A minibinder at the surface of an NmrA-like protein

The target was an NmrA-like domain-containing protein from the leotiomyceta fungi, possibly a single domain of it: MSLHITVFPASTQSGKEAIRALLESDSKSTVKAIYRNPAKAPVEFKEHPNFEATQGDVATGEGLDFSSSQAILYIPPVTYDGTDQGQFATQTAQNVKEAIQRAPSLKKLILHSAMGAQHDHGTGVLRLNHISDRILESVLPEVQIVKPGWFFENWTDALKTMRSDNPSFESTFSPPTHEIPMLSVKDVGDYLAQALLDTTSRPGISSVSLFGPRHYSSLDVKEALEQVTGNKGELITIEKDRLATYFAAHVPPAYAQEFADMVIATLLGGTMAGDFEYGENTVRGKTELVDGLRELYAKQTE

The starting design was an 82-residue minibinder: DRDEIRRIREEIFDLDMDEFREVLEILEEILEEIDGGGDPELRRKIKRFRYMIDMNKFFSDFDLEEIIEELEEVLDFILERR

In silico complex, binder last:
Amino acid sequence: MSLHITVFPASTQSGKEAIRALLESDSKSTVKAIYRNPAKAPVEFKEHPNFEATQGDVATGEGLDFSSSQAILYIPPVTYDGTDQGQFATQTAQNVKEAIQRAPSLKKLILHSAMGAQHDHGTGVLRLNHISDRILESVLPEVQIVKPGWFFENWTDALKTMRSDNPSFESTFSPPTHEIPMLSVKDVGDYLAQALLDTTSRPGISSVSLFGPRHYSSLDVKEALEQVTGNKGELITIEKDRLATYFAAHVPPAYAQEFADMVIATLLGGTMAGDFEYGENTVRGKTELVDGLRELYAKQTE
Amino acid sequence: DRDEIRRIREEIFDLDMDEFREVLEILEEILEEIDGGGDPELRRKIKRFRYMIDMNKFFSDFDLEEIIEELEEVLDFILERR
């Protein structure tokens, strides 16, 4: 049986990996991917007979046509221009909701959220996912809220700095022994594709957490980086009380405290500290940290 | 170098995040080599591109199309100015 699936926005890392996994599957499903500029679709996707890139924009609501789809994957975007992230999340989710209402045959939404999005406070920038979840959780007969942990791909810059003249990398997770959920974005994409292709009816709202095979600390990251690069280096820990200042140097000032609060929520005693449990609603990615970093390193040095 | 900038502009849709970071480094070197800190508008555009790149270190599932659009603005600004 062939499905018609729409992924949007399609240009995120998890969107790309979900499309890859869909196109690699034996299902013969057709995949429509929405880009603001369809020329940005990867060449290998455009060459696939089951793939179509179309033009659309969740910020304006233009081009969001789900009339041929049985399932859709929504990946809420962030904004970079100083606009309040919650306001942007509301605007984009409302546009998606209106487009869904114009597609009366559509039955299933897979909603890309984040670990901790069930909390209505104390999670910093992740409140954008909370807002999107609340607006969209009841828009279709079947809604699955997918909550990944942190991506191994967040350490790509560290692979470069570990190869510098003075090998080192920064971590915002303190103390160095504190373990957090991390996984490969490839494993996120594999699960999203599986969920989109699954024809088993699950009426109502459901939720899953996506974690790696285990939790990892900054010391685990250091060990993996050293193994992959062959260089010994220094872990520079950004302490909790320095996070707001640190982020002010790296993100637009309007967002600095929200990024600090997101990290604080992940630390011991933070709002999300109780969200790390492996349980019935956990999907466990198979890729170990060191193997994920080795793959990233191979691409970086190609 | 203008030939290198032109090449990057022509290949912009094929770049991945590592390559965006490499381009950022090139742009910042160009800005540092300009006496007086360069055109204020160029500095601002490169700083916005840096922010988009740096946010990926901390919030990795953002829309790469925004990054491409900002880079296009920086590169077009450089290539159009003589």
């Amino acid at each position: 049986m062939s499905l018609h699936i729409t992924v949007f926005p399609a240009s995120t890392q998890s969107g790309k990996e979900a499309i890859r996994a869909l196109l690699e599957s034996d299902s013969k499903s057709t995949v429509k991917a929405i880009y603001r500029n369809p020329a940005k679709a990867p060449v290998e996707f455009k060459e696939h007979p089951n793939f179509e890139a179309t033009q659309g924009d969740v910020a304006t609501g233009e081009g969001l046509d789900f009339s041929s789809s049985q399932a859709i994957l929504y990946i809420p975007p962030v904004t970079y221009d100083g606009t309040d992230q919650g306001q942007f999340a509301t605007q984009t989710a409302q546009n998606v909701k209106e487009a869904i209402q114009r597609a009366p045959s559509l039955k299933k939404l897979i909603l890309h959220s984040a670990m901790g999005a069930q909390h209505d406070h104390g999670t910093g920038v992740l409140r954008l996912n909370h807002i999107s979840d609340r607006i969209l959780e009841s828009v279709l007969p079947e809604v699955q809220i997918v909550k990944p942990g942190w991506f191994f791909e967040n350490w790509t810059d560290a692979l470069k700095t570990m190869r510098s003249d003075n090998p080192s990398f920064e971590s915002t997770f303190s103390p160095p022994t504190h373990e957090i959920p991390m996984l490969s974005v490839k494993d996120v994409g594999d699960y999203l594709a599986q969920a989109l292709l699954d024809t088993t009816s699950r009426p109502g709202i459901s939720s899953v957490s996506l974690f790696g095979p285990r939790h990892y600390s900054s010391l685990d990251v250091k060990e993996a980086l050293e193994q992959v690069t062959g260089n010994k280096g220094e872990l520079i820990t950004i302490e909790k009380d320095r996070l707001a200042t640190y982020f002010a140097a790296h993100v637009p000032p309007a967002y600095a405290q929200e990024f600090a609060d997101m990290v604080i929520a992940t630390l011991l005693g933070g709002t999300m500290a109780g969200d790390f449990e492996y349980g019935e609603n956990t999907v466990r990615g198979k890729t170990e940290l060191v193997d994920g970093l080795r793959e990233l390193y191979a691409k970086q040095t190609e | 170098d203008r030939d290198e900038i032109r090449r990057i502009r022509e290949e912009i849709f094929d770049l991945d995040m590592d390559e965006f970071r490499e381009v950022l480094e090139i742009l910042e070197e160009i800005l540092e080599e300009i006496d007086g800190g360069g055109d204020p508008e160029l500095r601002r555009k490169i700083k916005r591109f840096r922010y988009m790149i740096d946010m990926n270190k901390f919030f990795s599932d953002f829309d790469l199309e925004e990054i491409i659009e900002e880079l296009e603005e920086v590169l077009d600004f450089i290539l159009e100015r003589r």

The site combined a polar stretch (target Ser11 to Ser14), a basic patch (target Arg36 and Lys40) and a largely hydrophobic surface (target Val78, Tyr80, Tyr246 to Pro252, and Phe259). The binder met it mainly with its third and fourth helices and the loop between them. Nothing was measured in the laboratory: all structures and outcomes were computed. Each variant was made from, and compared with, the best design so far.

1. I68K replaced Ile68 in the binder's fourth helix, which had rested against target Lys40. Predicted affinity was essentially unchanged. The new lysine found no lasting partner, and target Lys40 exchanged its salt bridge with binder Glu69 for one with Glu72. The isoleucine contact appeared dispensable.

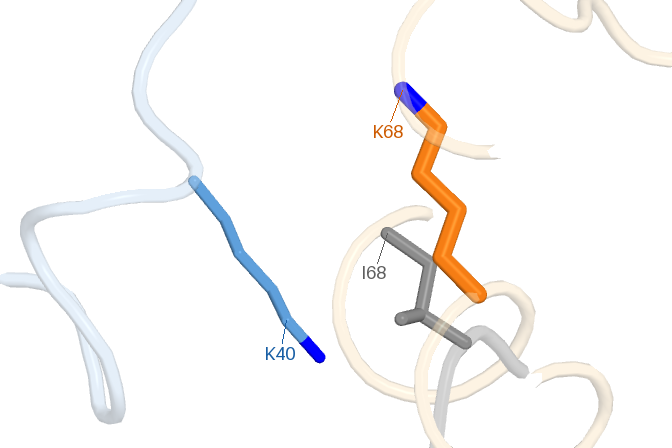
I68K beside target Lys40, with the old side chain gray, the new one orange and the target blue. The close-ups each come from a single predicted structure, whose polar contacts are dashed; the description keeps to bonds found in a majority of the models.

2. M55E+F59V+F62S altered the binder's third helix and following loop. Met55 had lain against target Tyr80, Val251, Pro252 and Phe259, and Phe59 against target Val78, Val125, Leu128 and Phe259; Phe62 had only grazed the site. Predicted binding dropped sharply. No reliable pose emerged. Placing a charge on a hydrophobic surface while shrinking a nearby anchor was a plausible cause, although the replacements were not separated.

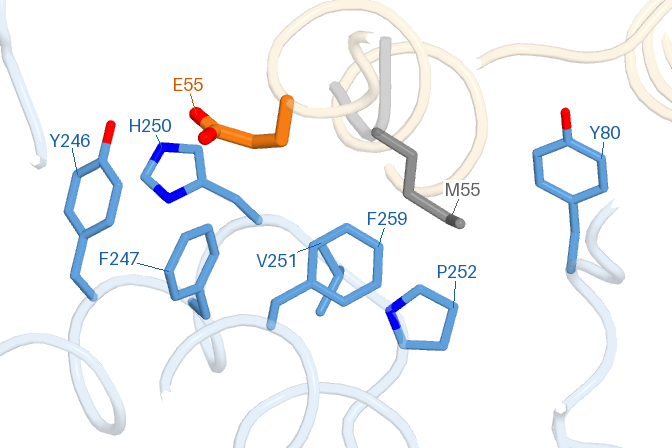
M55E laid onto the earlier design's pose, near target Tyr80, Val251, Pro252 and Phe259.

3. F13P+F62N+I68D changed binder Phe13, which had touched target Ala39 and Lys40, along with the lightly engaged Phe62 and Lys40's neighbor Ile68. Affinity was estimated to be close to that of the starting design. Pro13 still touched target Lys40, Asn62 hydrogen-bonded to target Tyr80, and Asp68 paired with Lys40. Losses elsewhere, including binder Glu69's bridge to that lysine, may have offset these additions.

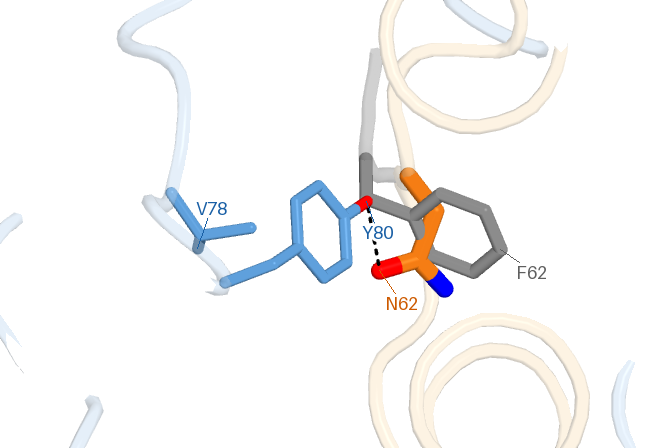
F62N with target Val78 and Tyr80.

4. E69M removed a fourth-helix carboxylate that had formed salt bridges with target Arg36 and Lys40. The variant showed parity in predicted affinity. Methionine simply leaned on Arg36, suggesting that the bridges were worth little, as is common where water competes for charged groups.

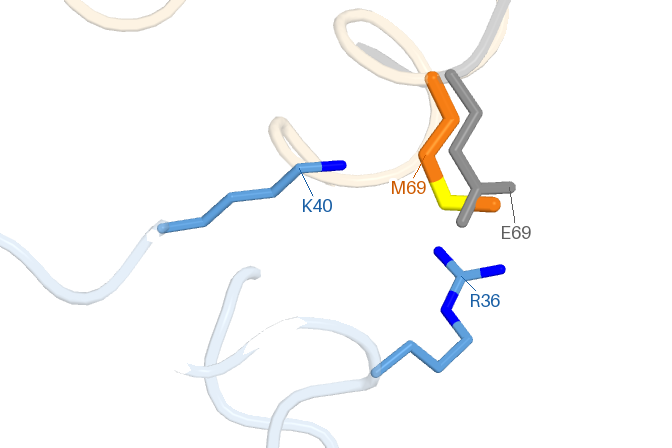
E69M with target Arg36 and Lys40.

5. E66M replaced a fourth-helix glutamate that had lain against target Arg36 and Tyr80. Predicted binding rose, and this became the best design so far. Met66 kept only the Tyr80 contact, and binder Asp63 lost its hydrogen bond to target Ser11. An uncharged, flexible side chain may have suited the aromatic ring better, but the contacts alone did not explain the gain.

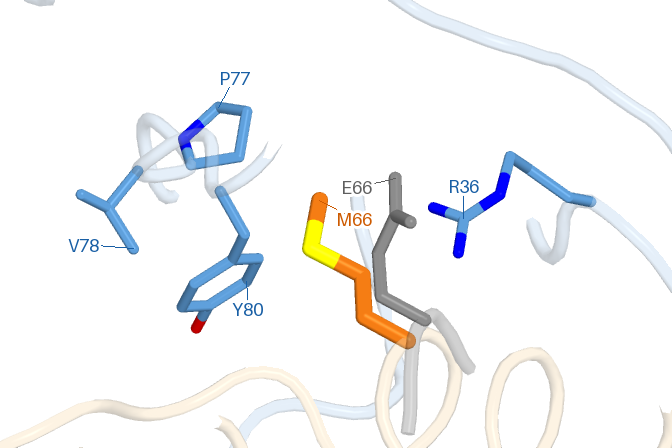
E66M with target Arg36, Pro77, Val78 and Tyr80.

6. K57N replaced the third-helix lysine that had formed a salt bridge with target Asp157. Estimated affinity remained near that of the E66M design. Asparagine hydrogen-bonded to the same aspartate, so a positive charge seemed unnecessary there.

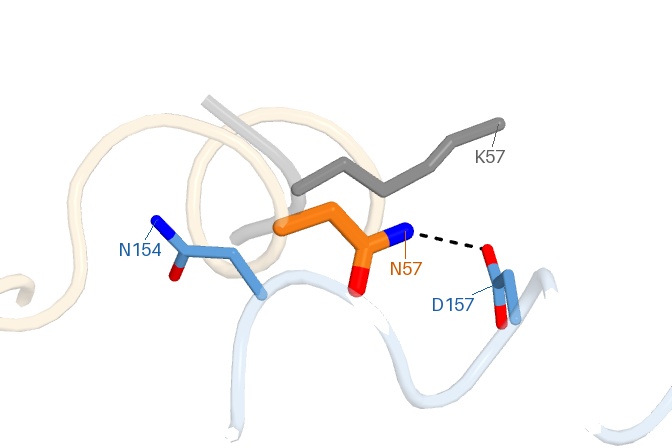
K57N with target Asn154 and Asp157.

7. E69D shortened the binder's acidic partner of target Arg36 and Lys40. Predicted affinity showed neither gain nor loss. Aspartate preserved the salt bridges, and the position appeared as tolerant of reduced length as of lost charge.

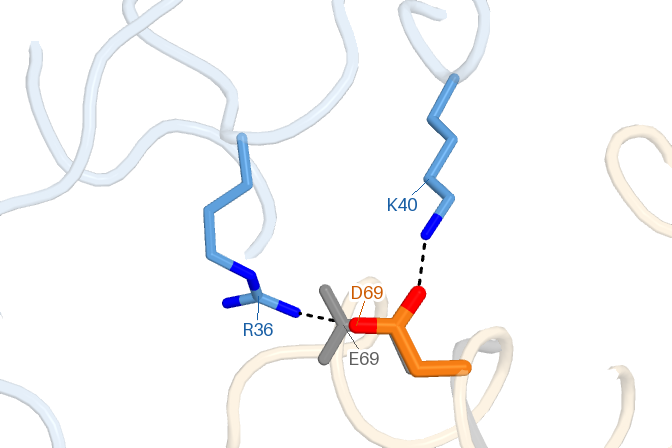
E69D with target Arg36 and Lys40.

8. K57G+F59I+M66D changed the binder residues that had contacted target Asp157, the hydrophobic pocket around Val78, and Tyr80, respectively. Modelled binding stayed level. Gly57 gave up the salt bridge, while Ile59 retained target Val78 and Phe259. Asp66 touched target Tyr80 and paired with Arg36, and binder Phe62 gained a backbone hydrogen bond to target Gln13. These gains may have balanced the losses; in this combination, methionine was not required at position 66.

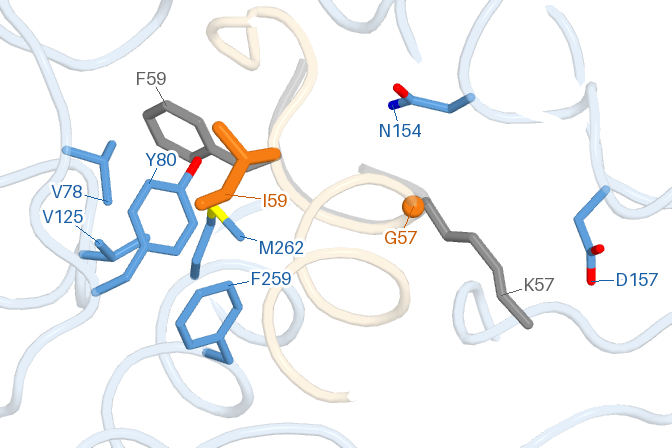
F59I and K57G with target Val78, Val125, Asn154, Asp157 and Phe259.

9. D54E+D61S+E65M replaced three binder acids. Asp54 had touched target His250. Asp61, in the loop, had hydrogen-bonded to target Thr12, Ser14, His112 and the backbone of Gln13 and Ser14. Glu65 had bonded to target Ser11, Lys40 and the backbone of Arg36 and Asn37. Affinity was estimated to be far below that of the best design so far. Glu54 still reached His250, but Ser61 made only glancing contact, and Met65 packed without hydrogen bonding. Losing the carboxylates at 61 and 65, well suited to accepting bonds from backbone amides, was the likely cause.

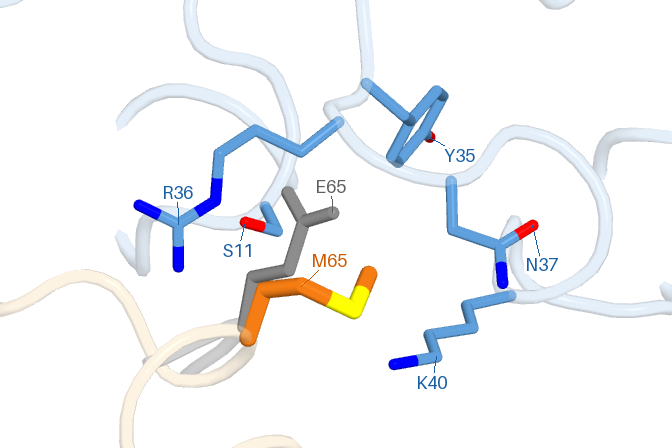
E65M with target Ser11, Tyr35, Arg36, Asn37 and Lys40.

10. D61A+I68E+E69F replaced the binder's hydrogen-bonding loop aspartate and two residues facing the target's basic patch. The result was a loss of predicted affinity. Ala61 merely brushed target Thr12 and Ile75, Glu68 paired with target Lys40, and Phe69 made no persistent contact. Since positions 68 and 69 had tolerated other changes, removal of Asp61 was the likeliest explanation, though it was not isolated.

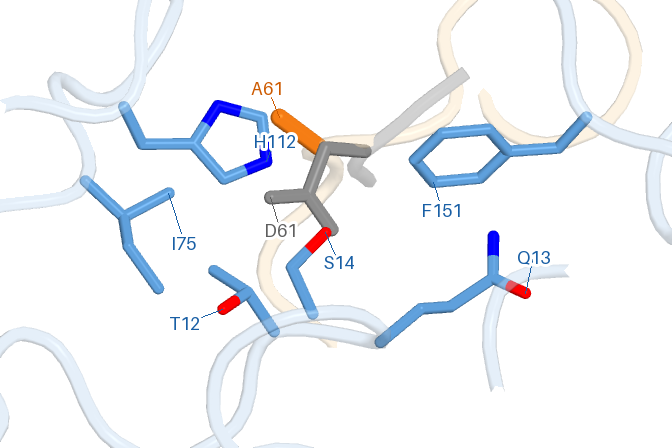
D61A with target Thr12, Gln13, Ser14, Ile75, His112 and Phe151.

11. E65W replaced only the fourth-helix glutamate bonded to target Ser11, Arg36, Asn37 and Lys40. Predicted binding fell steeply. Tryptophan lay against Arg36, Asn37 and Lys40 without any of the former hydrogen bonds, and binder Asp63 and Glu69 lost salt bridges to the basic patch. Bulk apparently could not substitute for a well-placed carboxylate.

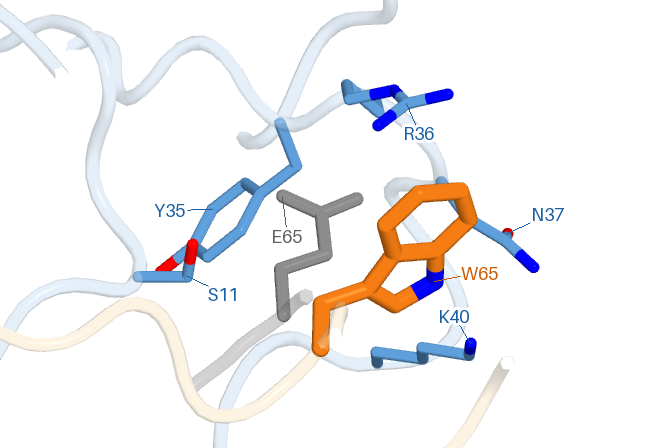
E65W with target Ser11, Tyr35, Arg36, Asn37 and Lys40.

12. D54E+M55N+F62V changed binder Asp54, beside target His250; Met55, on target Tyr80, Val251 and Phe259; and Phe62, by now resting on Tyr80. Estimated affinity was similar to that of the best design so far. Glu54 kept its contact, Asn55 hydrogen-bonded to target Tyr80, and the backbone of Val62 bonded to target Gln13. New backbone bonds from binder Asn56 and Phe59 to target Asn154 may also have compensated for the lost packing.

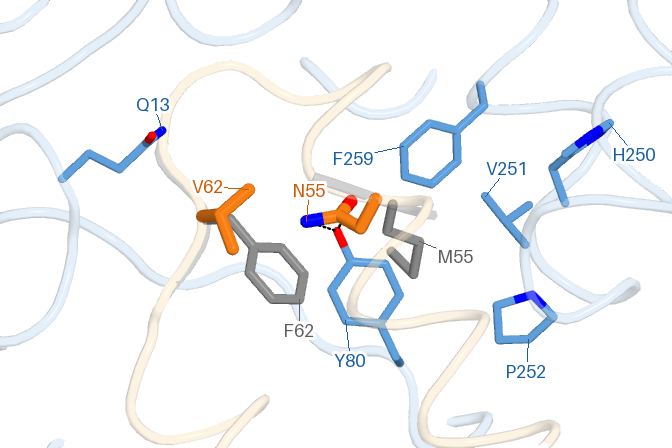
M55N and F62V with target Gln13, Tyr80, Val251 and Phe259.

13. R48N+K57N+E65W altered binder Arg48, which had skimmed target Tyr80 and Asp81; Lys57, the partner of target Asp157; and the extensively bonded Glu65. Predicted affinity declined. Asn48 had no stable contact, Asn57 still touched Asp157, and Trp65 lay on target Ser11 and Lys40 without hydrogen bonds. Given variant 11, E65W was probably responsible, although the contacts left it unclear why the penalty was smaller.

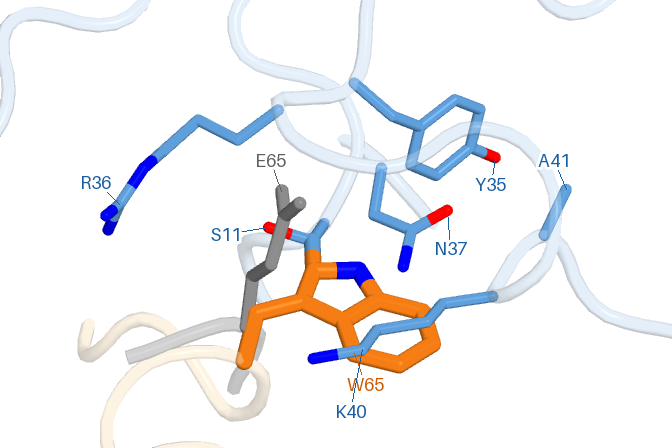
E65W with target Ser11, Tyr35, Arg36, Asn37, Lys40 and Ala41.

14. D54I replaced the third-helix aspartate beside target His250. Computed binding held steady. Isoleucine reached only that histidine, which binder Phe58 ceased to touch. Hydrophobic character without additional reach seemed to offer little.

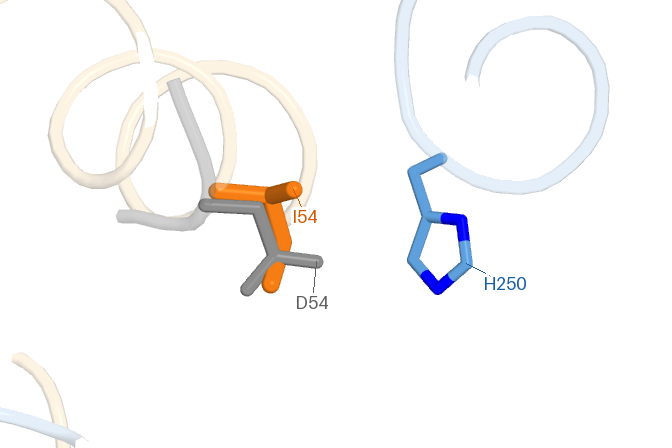
D54I with target His250.

15. F62T removed the binder's loop ring from target Tyr80. Affinity was estimated to be about that of the best design so far. Threonine made only faint contacts, with target Ser11 to Gln13 and Tyr80, implying that the ring had contributed little.

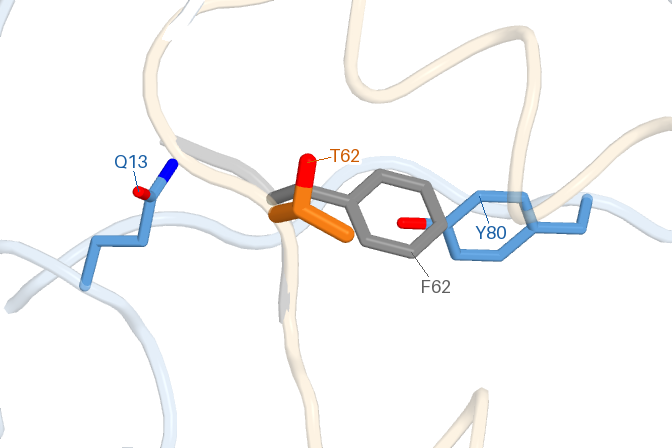
F62T with target Gln13 and Tyr80.

16. F13N replaced the first-helix phenylalanine lying on target Ala39 and Lys40. Predicted affinity was again at parity. Asparagine kept the Lys40 contact, and that lysine switched from binder Glu69 to Glu72. This edge of the site seemed not to need an aromatic group.

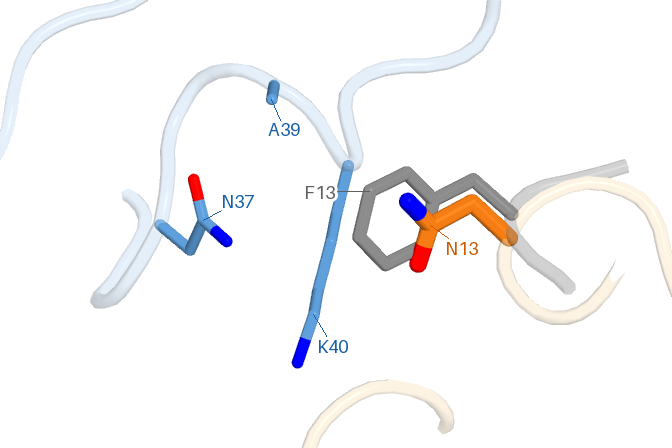
F13N with target Asn37, Ala39 and Lys40.

17. D54F+F62Y+L64A changed binder Asp54, next to target His250; Phe62, on target Tyr80; and Leu64, whose backbone had bonded to target Ser11. Predicted binding rose, and all three replacements were kept. Phe54 spread across target Tyr246, Phe247, His250 and Val251, although binder Phe58 relinquished Tyr246 and His250. Tyr62 lay against target Gln13 and bonded to it backbone to backbone, while Ala64 preserved the Ser11 bond. The ring at 54 reached surface that glutamate and isoleucine had not, a plausible source of the gain, but no replacement could be credited alone.

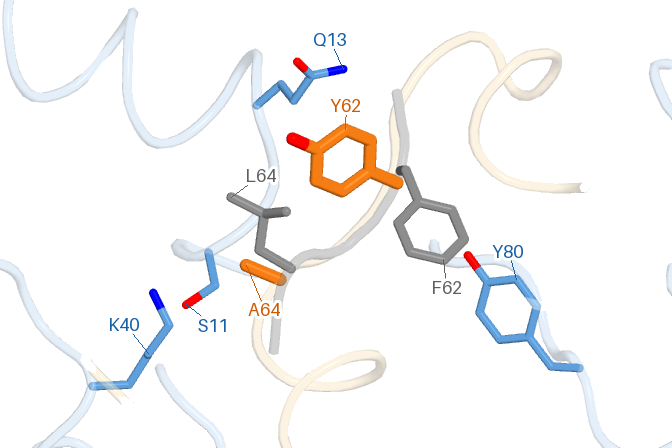
F62Y and L64A with target Ser11, Gln13, Lys40 and Tyr80.

The best design overall carried D54F+F62Y+L64A+E66M, and its confidently modelled interface was predicted to bind far better than that of the starting design: DRDEIRRIREEIFDLDMDEFREVLEILEEILEEIDGGGDPELRRKIKRFRYMIFMNKFFSDYDAEMIIEELEEVLDFILERR

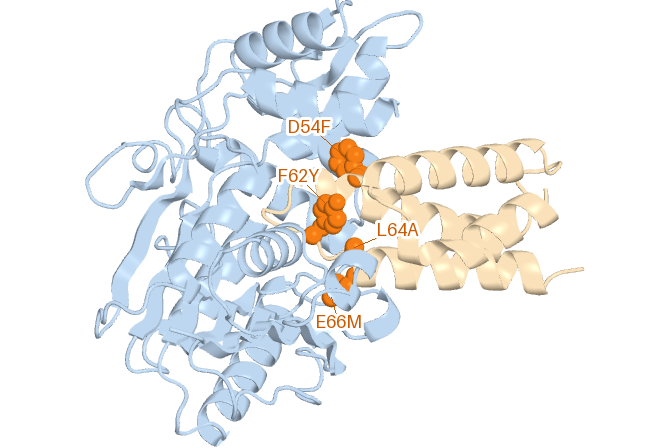
The final complex, with the target pale blue, the binder pale orange and the side chains that differ from the start as orange spheres.

The predictions favored a binder with polar anchors beside a hydrophobic face. The anchors were carboxylates: binder Asp61 at the backbone of target Gln13 and Ser14, and binder Glu65 at the backbone of target Arg36 and Asn37. Every variant lacking either had weaker predicted binding, though only position 65 was tested alone. The face comprised binder Tyr51, Phe54, Met55, Phe58 and Phe59, covering target Val78, Tyr80, Phe247, His250, Val251 and Phe259, with Met66 also on Tyr80. An aromatic ring at 54 was favored in combination with Tyr62 and Ala64.

Binder positions 13, 57, 62, 68 and 69 accepted varied side chains, and extra salt bridges to the target's basic patch brought no evident predicted gain. The changes to avoid were small side chains at 61, nonpolar ones at 65, and a charge at 55 combined with shrinkage at 59 and 62.